# Substitutions in a minibinder against a Hymenobacter DinB-like protein

The target is a DinB-like domain-containing protein from Hymenobacter.

Target sequence: MTHRLHLLVEQLDRATAHALASAEALGPRAYVAPVPGQWAAAQVIHHVLTAEKSIVGALQKTLATDHSTLRISTLKNRLRSFMLRLALRIPGLKFKVPPTLPPPPAPETIAPLPELRTEWDSVRRQLEQVLNEFPSSKLRHTVFRHPRAGWLTIGQTVTSILDHTLHHQQQLNRIAKSLK

Starting minibinder: GVEEIMAEMEAFMVRVYQNYPDPLTPEQKQEAIDEFISLLDRMIAVADPEDRPVVEEIKADFLEMVRNQ

Co-folded model of the target and the binder:
């Protein structure tokens, strides 16, 4: 794993810890939607975990295939990734694209937060294993097709996981304020 | 060149994610939009003829996104 990828994973570990701590601080209210039709904190945690798990699964499949077929990231690919990163940060600046992930299950069906933490730790170890095994000659090649940003490199893919987690941290913060 | 501006885009993203409040103020939102457009315009100015239309397409897509919010 390159030094830059290692730093990204450290940032992601901090973002995950912060998101889990925010939900855990709510106690049983982590499973209560603050407003009808909005997600409870536990649903937000489940959603972010599921998204990372899906991406890690896709990366594992790519790592198992013949790497000679991977294509070098284009200028267009790179600029679209920046557009996505900005759109995720700025309220109201959204793609006109339907959601690609199903909504999280009902709050009463979601596992206790300690179990979600354990599952997330396992998913993160799998991500780290992918990054450790990833060929250094392919760092500039596209490895994942993001439904909104298009084709991403391994570094951009990990960055997208981080940005998505930080985006939903904003939602967790709003839920906590609503329940006070 | 183009690569130098790409590095500036990365630094810009770090600032937007780490240094701005959550949520951004309306002023910071407009600043971020303006900065991204400025970086794209600077890239258009230095891009080779084959790359320039690509950057112009991204700028047009971004402006459309801003108009539709």

All structures and effects on binding described here are computed predictions, not measurements.

## 1. K29S

When you put K29S into the binder, predicted affinity for the target rises. In helix 2, binder K29 lies against target I90 and hydrogen-bonds to the backbone of target P91, whereas serine only grazes them. The binder's nearby loop also rearranges: its backbone hydrogen bonding to target R89 passes from Y20 and P21 to D22, while Y20 meets target L166 and P21 bonds to target Q170. The gain may come from this reseating, which would have to outweigh a lost salt bridge between binder E10 and target R85. This mutant becomes the current lead.

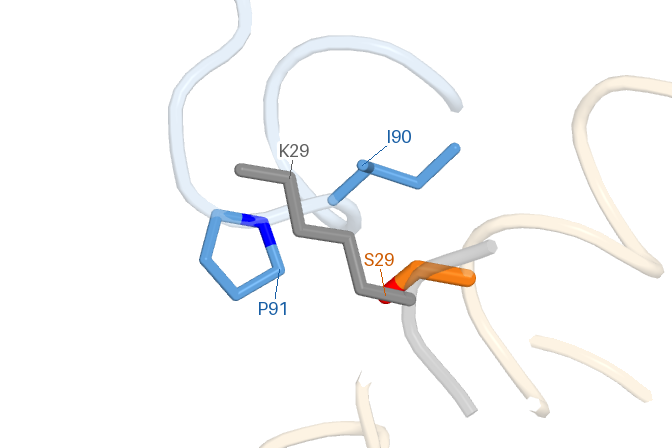
K29S beside target I90 and P91, with the old side chain in gray, the new one in orange and target residues in blue. Throughout, dashed lines are the polar contacts of just the one model drawn; a bond that most other predictions lack is treated as absent in the text.

## 2. P23E

Here's what P23E does to the current lead: it raises predicted affinity. Proline at this loop position only brushes target R89. Glutamate rests against target Q170 and forms a salt bridge with target R174, and binder Q69 gains a hydrogen bond to the backbone of target P91. A flexible acid that can reach the arginine is a plausible source of the improvement. The current lead is now K29S+P23E.

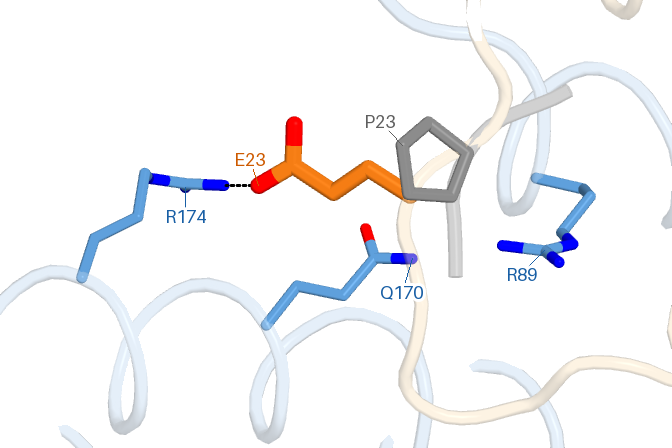
P23E with target R89, Q170 and R174.

## 3. D51S

Following D51S, the modelled complex shows essentially unchanged binding. Binder D51, in helix 3, leans on target L75, which the smaller serine scarcely reaches. An acid is a poor partner for leucine, so that contact probably contributes little. The substitution is not kept.

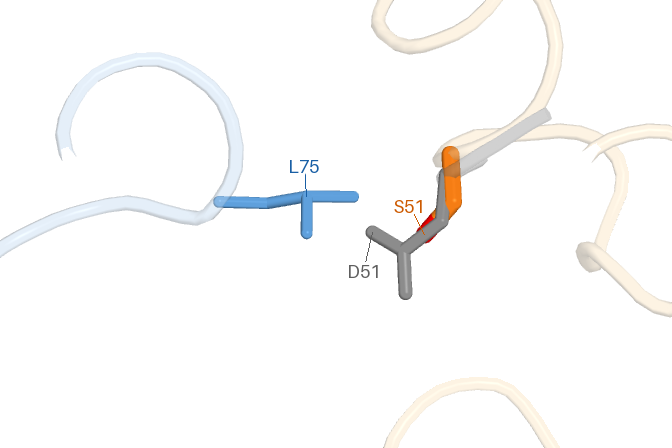
D51S beside target L75.

## 4. E3Y

Under E3Y, computed affinity for the target holds about steady. Binder E3, at the start of helix 1, forms a salt bridge with target R78, while tyrosine finds no lasting partner. The bridge appears dispensable, as charge pairs often are when water competes for them. The current lead keeps E3.

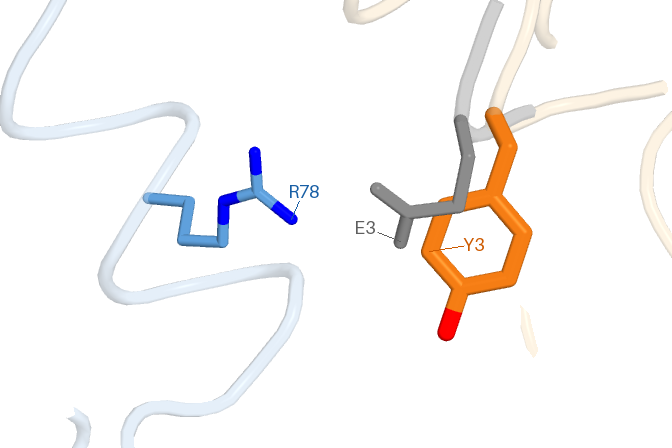
E3Y near target R78.

## 5. V66L

When you put V66L into the current lead, expected affinity falls. Valine in helix 3 hardly reaches target L93, and leucine settles against it. However, binder E23 loses both its contact with target Q170 and its salt bridge to target R174, and binder M65 leaves target K94. The extra bulk may shift how the binder sits, at a cost that exceeds the local gain. V66 stays.

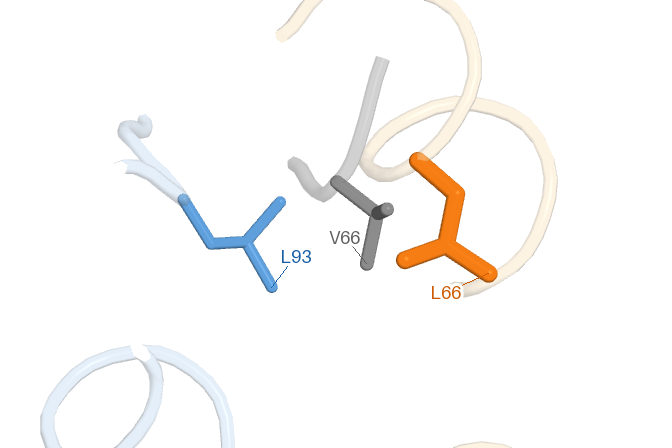
V66L next to target L93.

## 6. E10K

Here's what E10K does to the binder: it leaves predicted affinity about the same. In the current lead, E10 of helix 1 lies against target F82 and no longer pairs with target R85. Lysine keeps the F82 contact despite the reversed charge, which suggests that the carbon stem of the side chain is what meets the ring. The substitution is not carried forward.

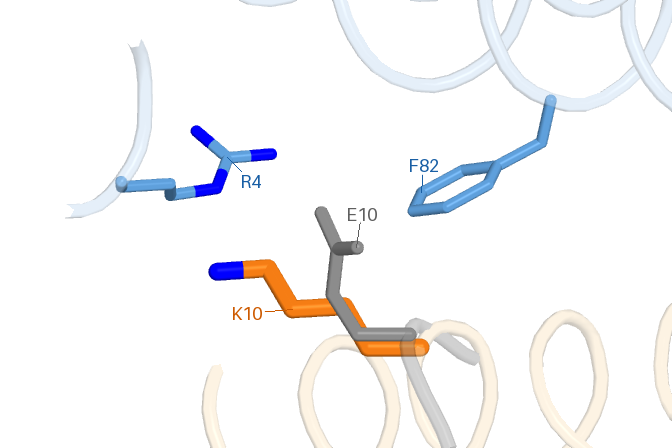
E10K with target R4 and F82.

## 7. V54G

Following V54G, the complex shows little change in computed binding. Binder V54, in helix 3, sits against target L75 and K76, while glycine retains only a faint touch on K76. Elsewhere, binder V16, L24 and L40 pick up target L86, I90 and L79, respectively, and binder Q69 loses its hydrogen bond to target P91. Either the valine adds little or the new hydrophobic contacts compensate. The current lead is unchanged.

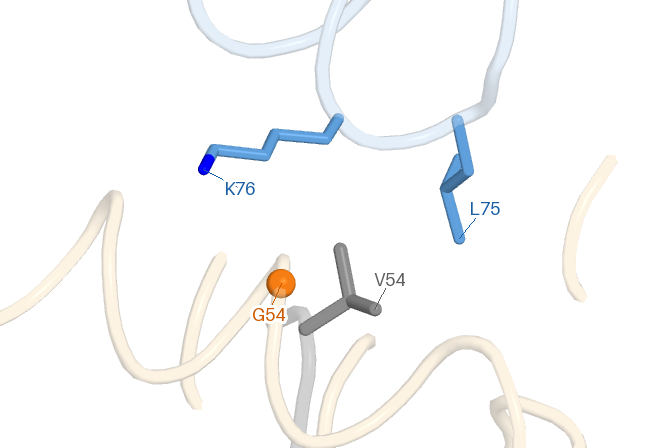
V54G beside target L75 and K76.

## 8. N19M

Under N19M, predicted affinity for the target goes down. At this position near the end of helix 1, both asparagine and methionine merely skim target R89. The differences appear farther away: binder M65 loses target K94, binder Q69 trades its hydrogen bond to target P91 for contact with target L93, and binder D61 gains target M83. These contacts do not clearly explain the decline. N19 stays.

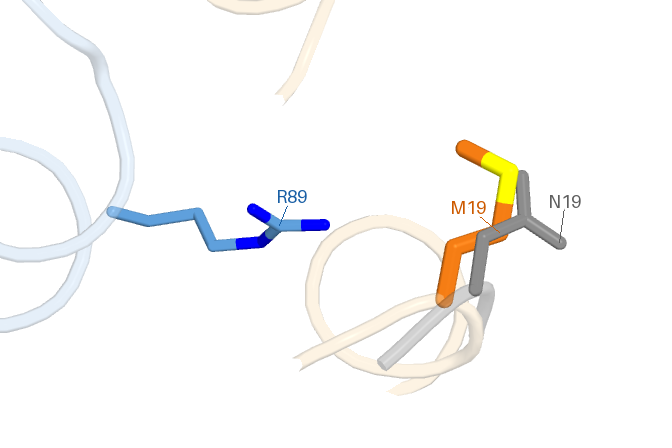
N19M near target R89.

## 9. L24E

When you put L24E into the binder, predicted affinity falls sharply. Binder L24, in the loop, rests against target R89. Glutamate keeps that contact and adds a salt bridge to the same arginine. Binder E10 also regains its bridge to target R85 and binder V66 meets target L93, though binder Q69 loses its hydrogen bond to target P91.

The contacts alone do not account for so large a drop. One possibility is that leucine braces the loop, whereas glutamate is costly to strip of water and crowds negative charge beside binder D22 and E23. The mutant is dropped.

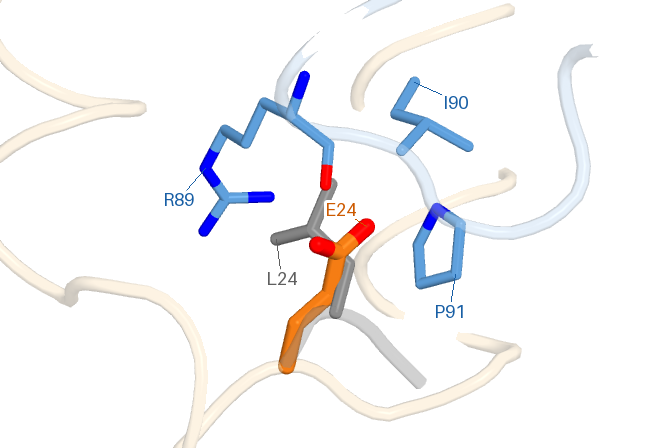
L24E with target R89, I90 and P91.

## 10. E10M

Here's what E10M does to the current lead: it keeps modelled affinity roughly unchanged. Methionine lies against target F82 just as glutamate does. Acidic, basic and nonpolar side chains therefore fare alike at this helix 1 position, consistent with a contact that a long, flexible side chain can supply whatever its charge. E10 is retained.

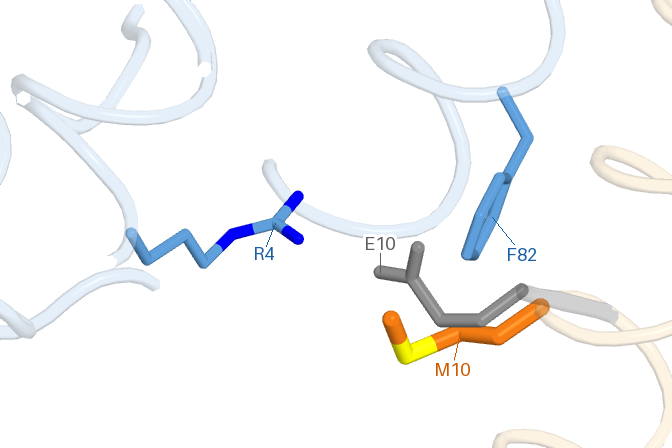
E10M with target R4 and F82.

## 11. M43F

Following M43F, the complex is predicted to bind about as well as before. Binder M43, in helix 2, contacts target L79, and phenylalanine spans both L79 and target L75. The ring suits these leucines chemically, but the wider coverage brings no evident benefit. The current lead keeps methionine.

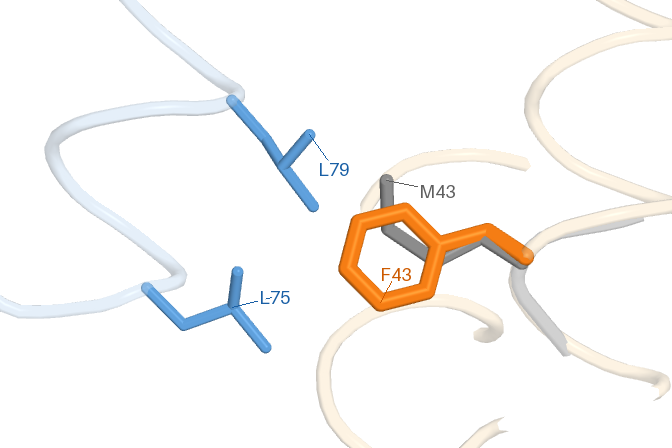
M43F beside target L75 and L79.

## 12. F62Y

Under F62Y, expected affinity holds about level. Binder F62, in helix 3, nestles among target M83, L86 and L93. Tyrosine keeps M83 and L86 but gives up L93. The shared aromatic ring probably preserves enough hydrophobic packing for the hydroxyl to be tolerated. The substitution is not adopted.

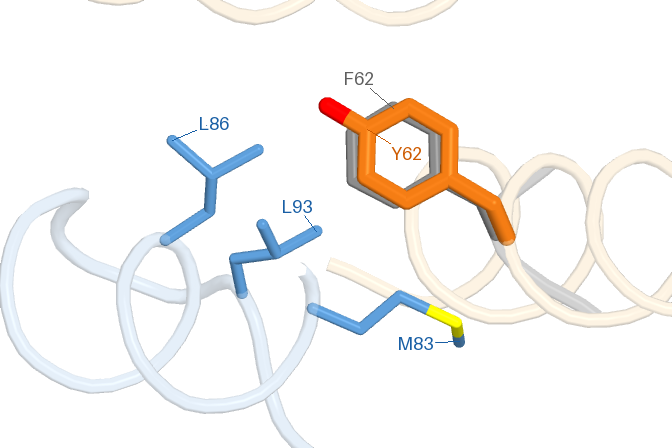
F62Y with target M83, L86 and L93.

## 13. V54F

When you put V54F into the current lead, computed affinity drops. Valine contacts target L75 and K76, but phenylalanine keeps only K76. Binder L40, M43 and D61 gain contacts along that target helix, while binder E23, M65 and Q69 lose theirs with target Q170, L93 and P91, respectively. Since glycine is tolerated here, excess bulk displacing the binder is a likelier cause than the loss of valine's own packing. V54 stays.

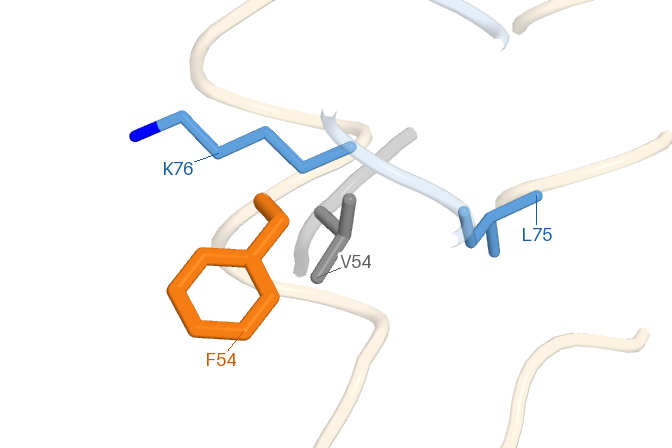
V54F beside target L75 and K76.

## 14. M13L

Here's what M13L does to the binder: it lowers predicted affinity. From helix 1, M13 stretches across target F82, R85 and L86, and the shorter, branched leucine misses R85. Binder Y17 also loses target D163, and binder E23 loses target Q170 and R174. New contacts from binder P21 to target Q170, and from binder D61 and M65 to target M83, apparently do not compensate. Methionine's reach may help align this helix and the loop that follows. The current lead keeps M13.

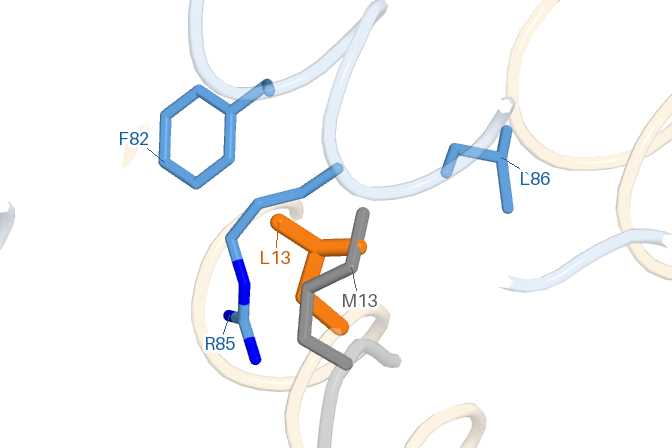
M13L with target F82, R85 and L86.

## 15. I33V

Following I33V, the modelled complex shows much the same binding. Isoleucine and valine at this helix 2 position both make only glancing contact with target I90, so trimming a methyl group probably takes little from the interface. Binder E64 gains a contact with target K96, to no apparent effect. The substitution is not kept.

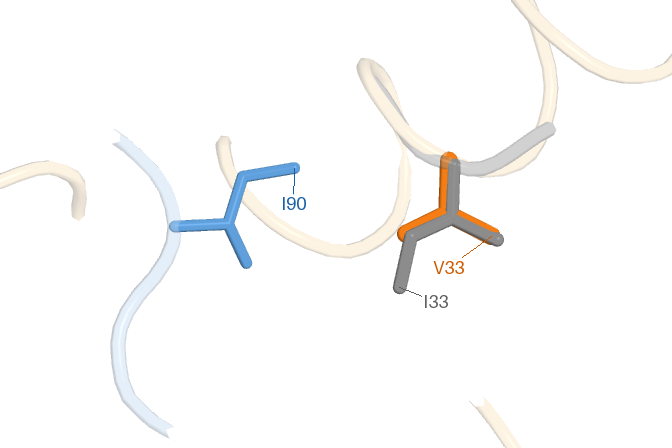
I33V near target I90.

## 16. V66F

Under V66F, predicted affinity for the target goes down. Phenylalanine presses on target L93, which valine hardly reaches. Binder Q69 also gains L93, but binder F62 loses it. As with V66L, a larger side chain wins a local contact while an existing one disappears, suggesting that added bulk here disturbs the fit. V66 stays.

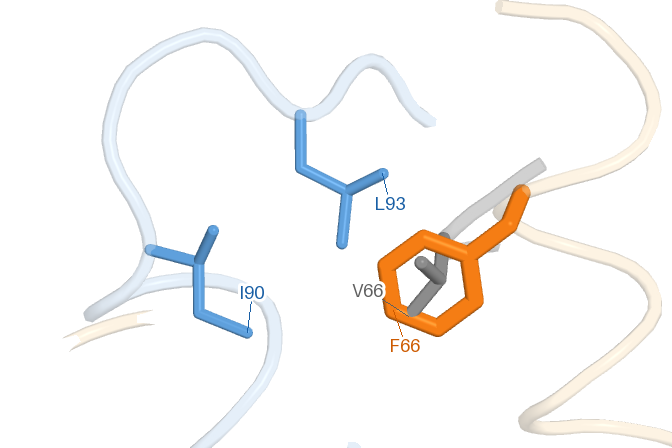
V66F with target I90 and L93.

## The final design and what the target wants

The best design is K29S+P23E, with predicted binding far better than that of the starting minibinder.

Final sequence: GVEEIMAEMEAFMVRVYQNYPDELTPEQSQEAIDEFISLLDRMIAVADPEDRPVVEEIKADFLEMVRNQ

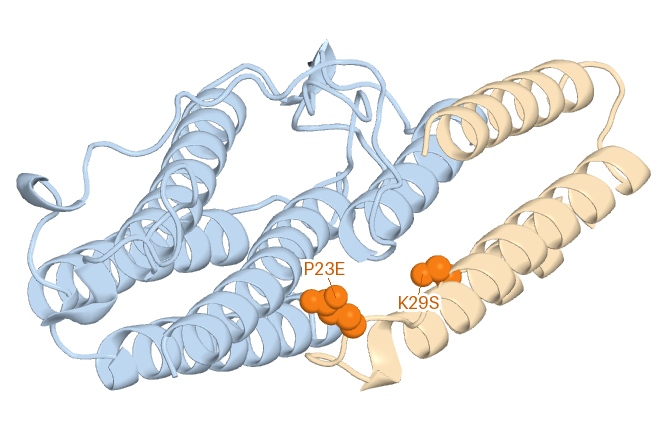
The whole final complex, with the target in pale blue, the binder in pale orange and the K29S and P23E side chains as orange spheres.

The modelled interface centres on a hydrophobic strip of the target formed by L75, L79, F82, M83, L86 and L93. Binder M6, M9, F12, M13, F36, M43, V55, I58, F62 and M65 cover it, although most of these are never varied, so their importance is inferred from structure alone. The predictions favor the long, flexible methionine over leucine at binder position 13. They accept methionine or phenylalanine at 43, and phenylalanine or tyrosine at 62.

The improvements appear to involve the binder's loop after helix 1, which faces target R89 and the target helix carrying L166, Q170 and R174. Here the predictions favor glutamate at binder position 23, within reach of target R174, and a small serine over lysine at nearby 29. At binder position 24 they strongly favor leucine over glutamate, even though the acid forms a salt bridge.

Binder positions 3, 10, 33 and 51 tolerate the substitutions tried, without gain. The predictions favor keeping binder position 54 small, 66 as valine and 19 as asparagine. They argue against adding bulk or charge merely to create a contact, since a new contact can come with losses elsewhere in the interface.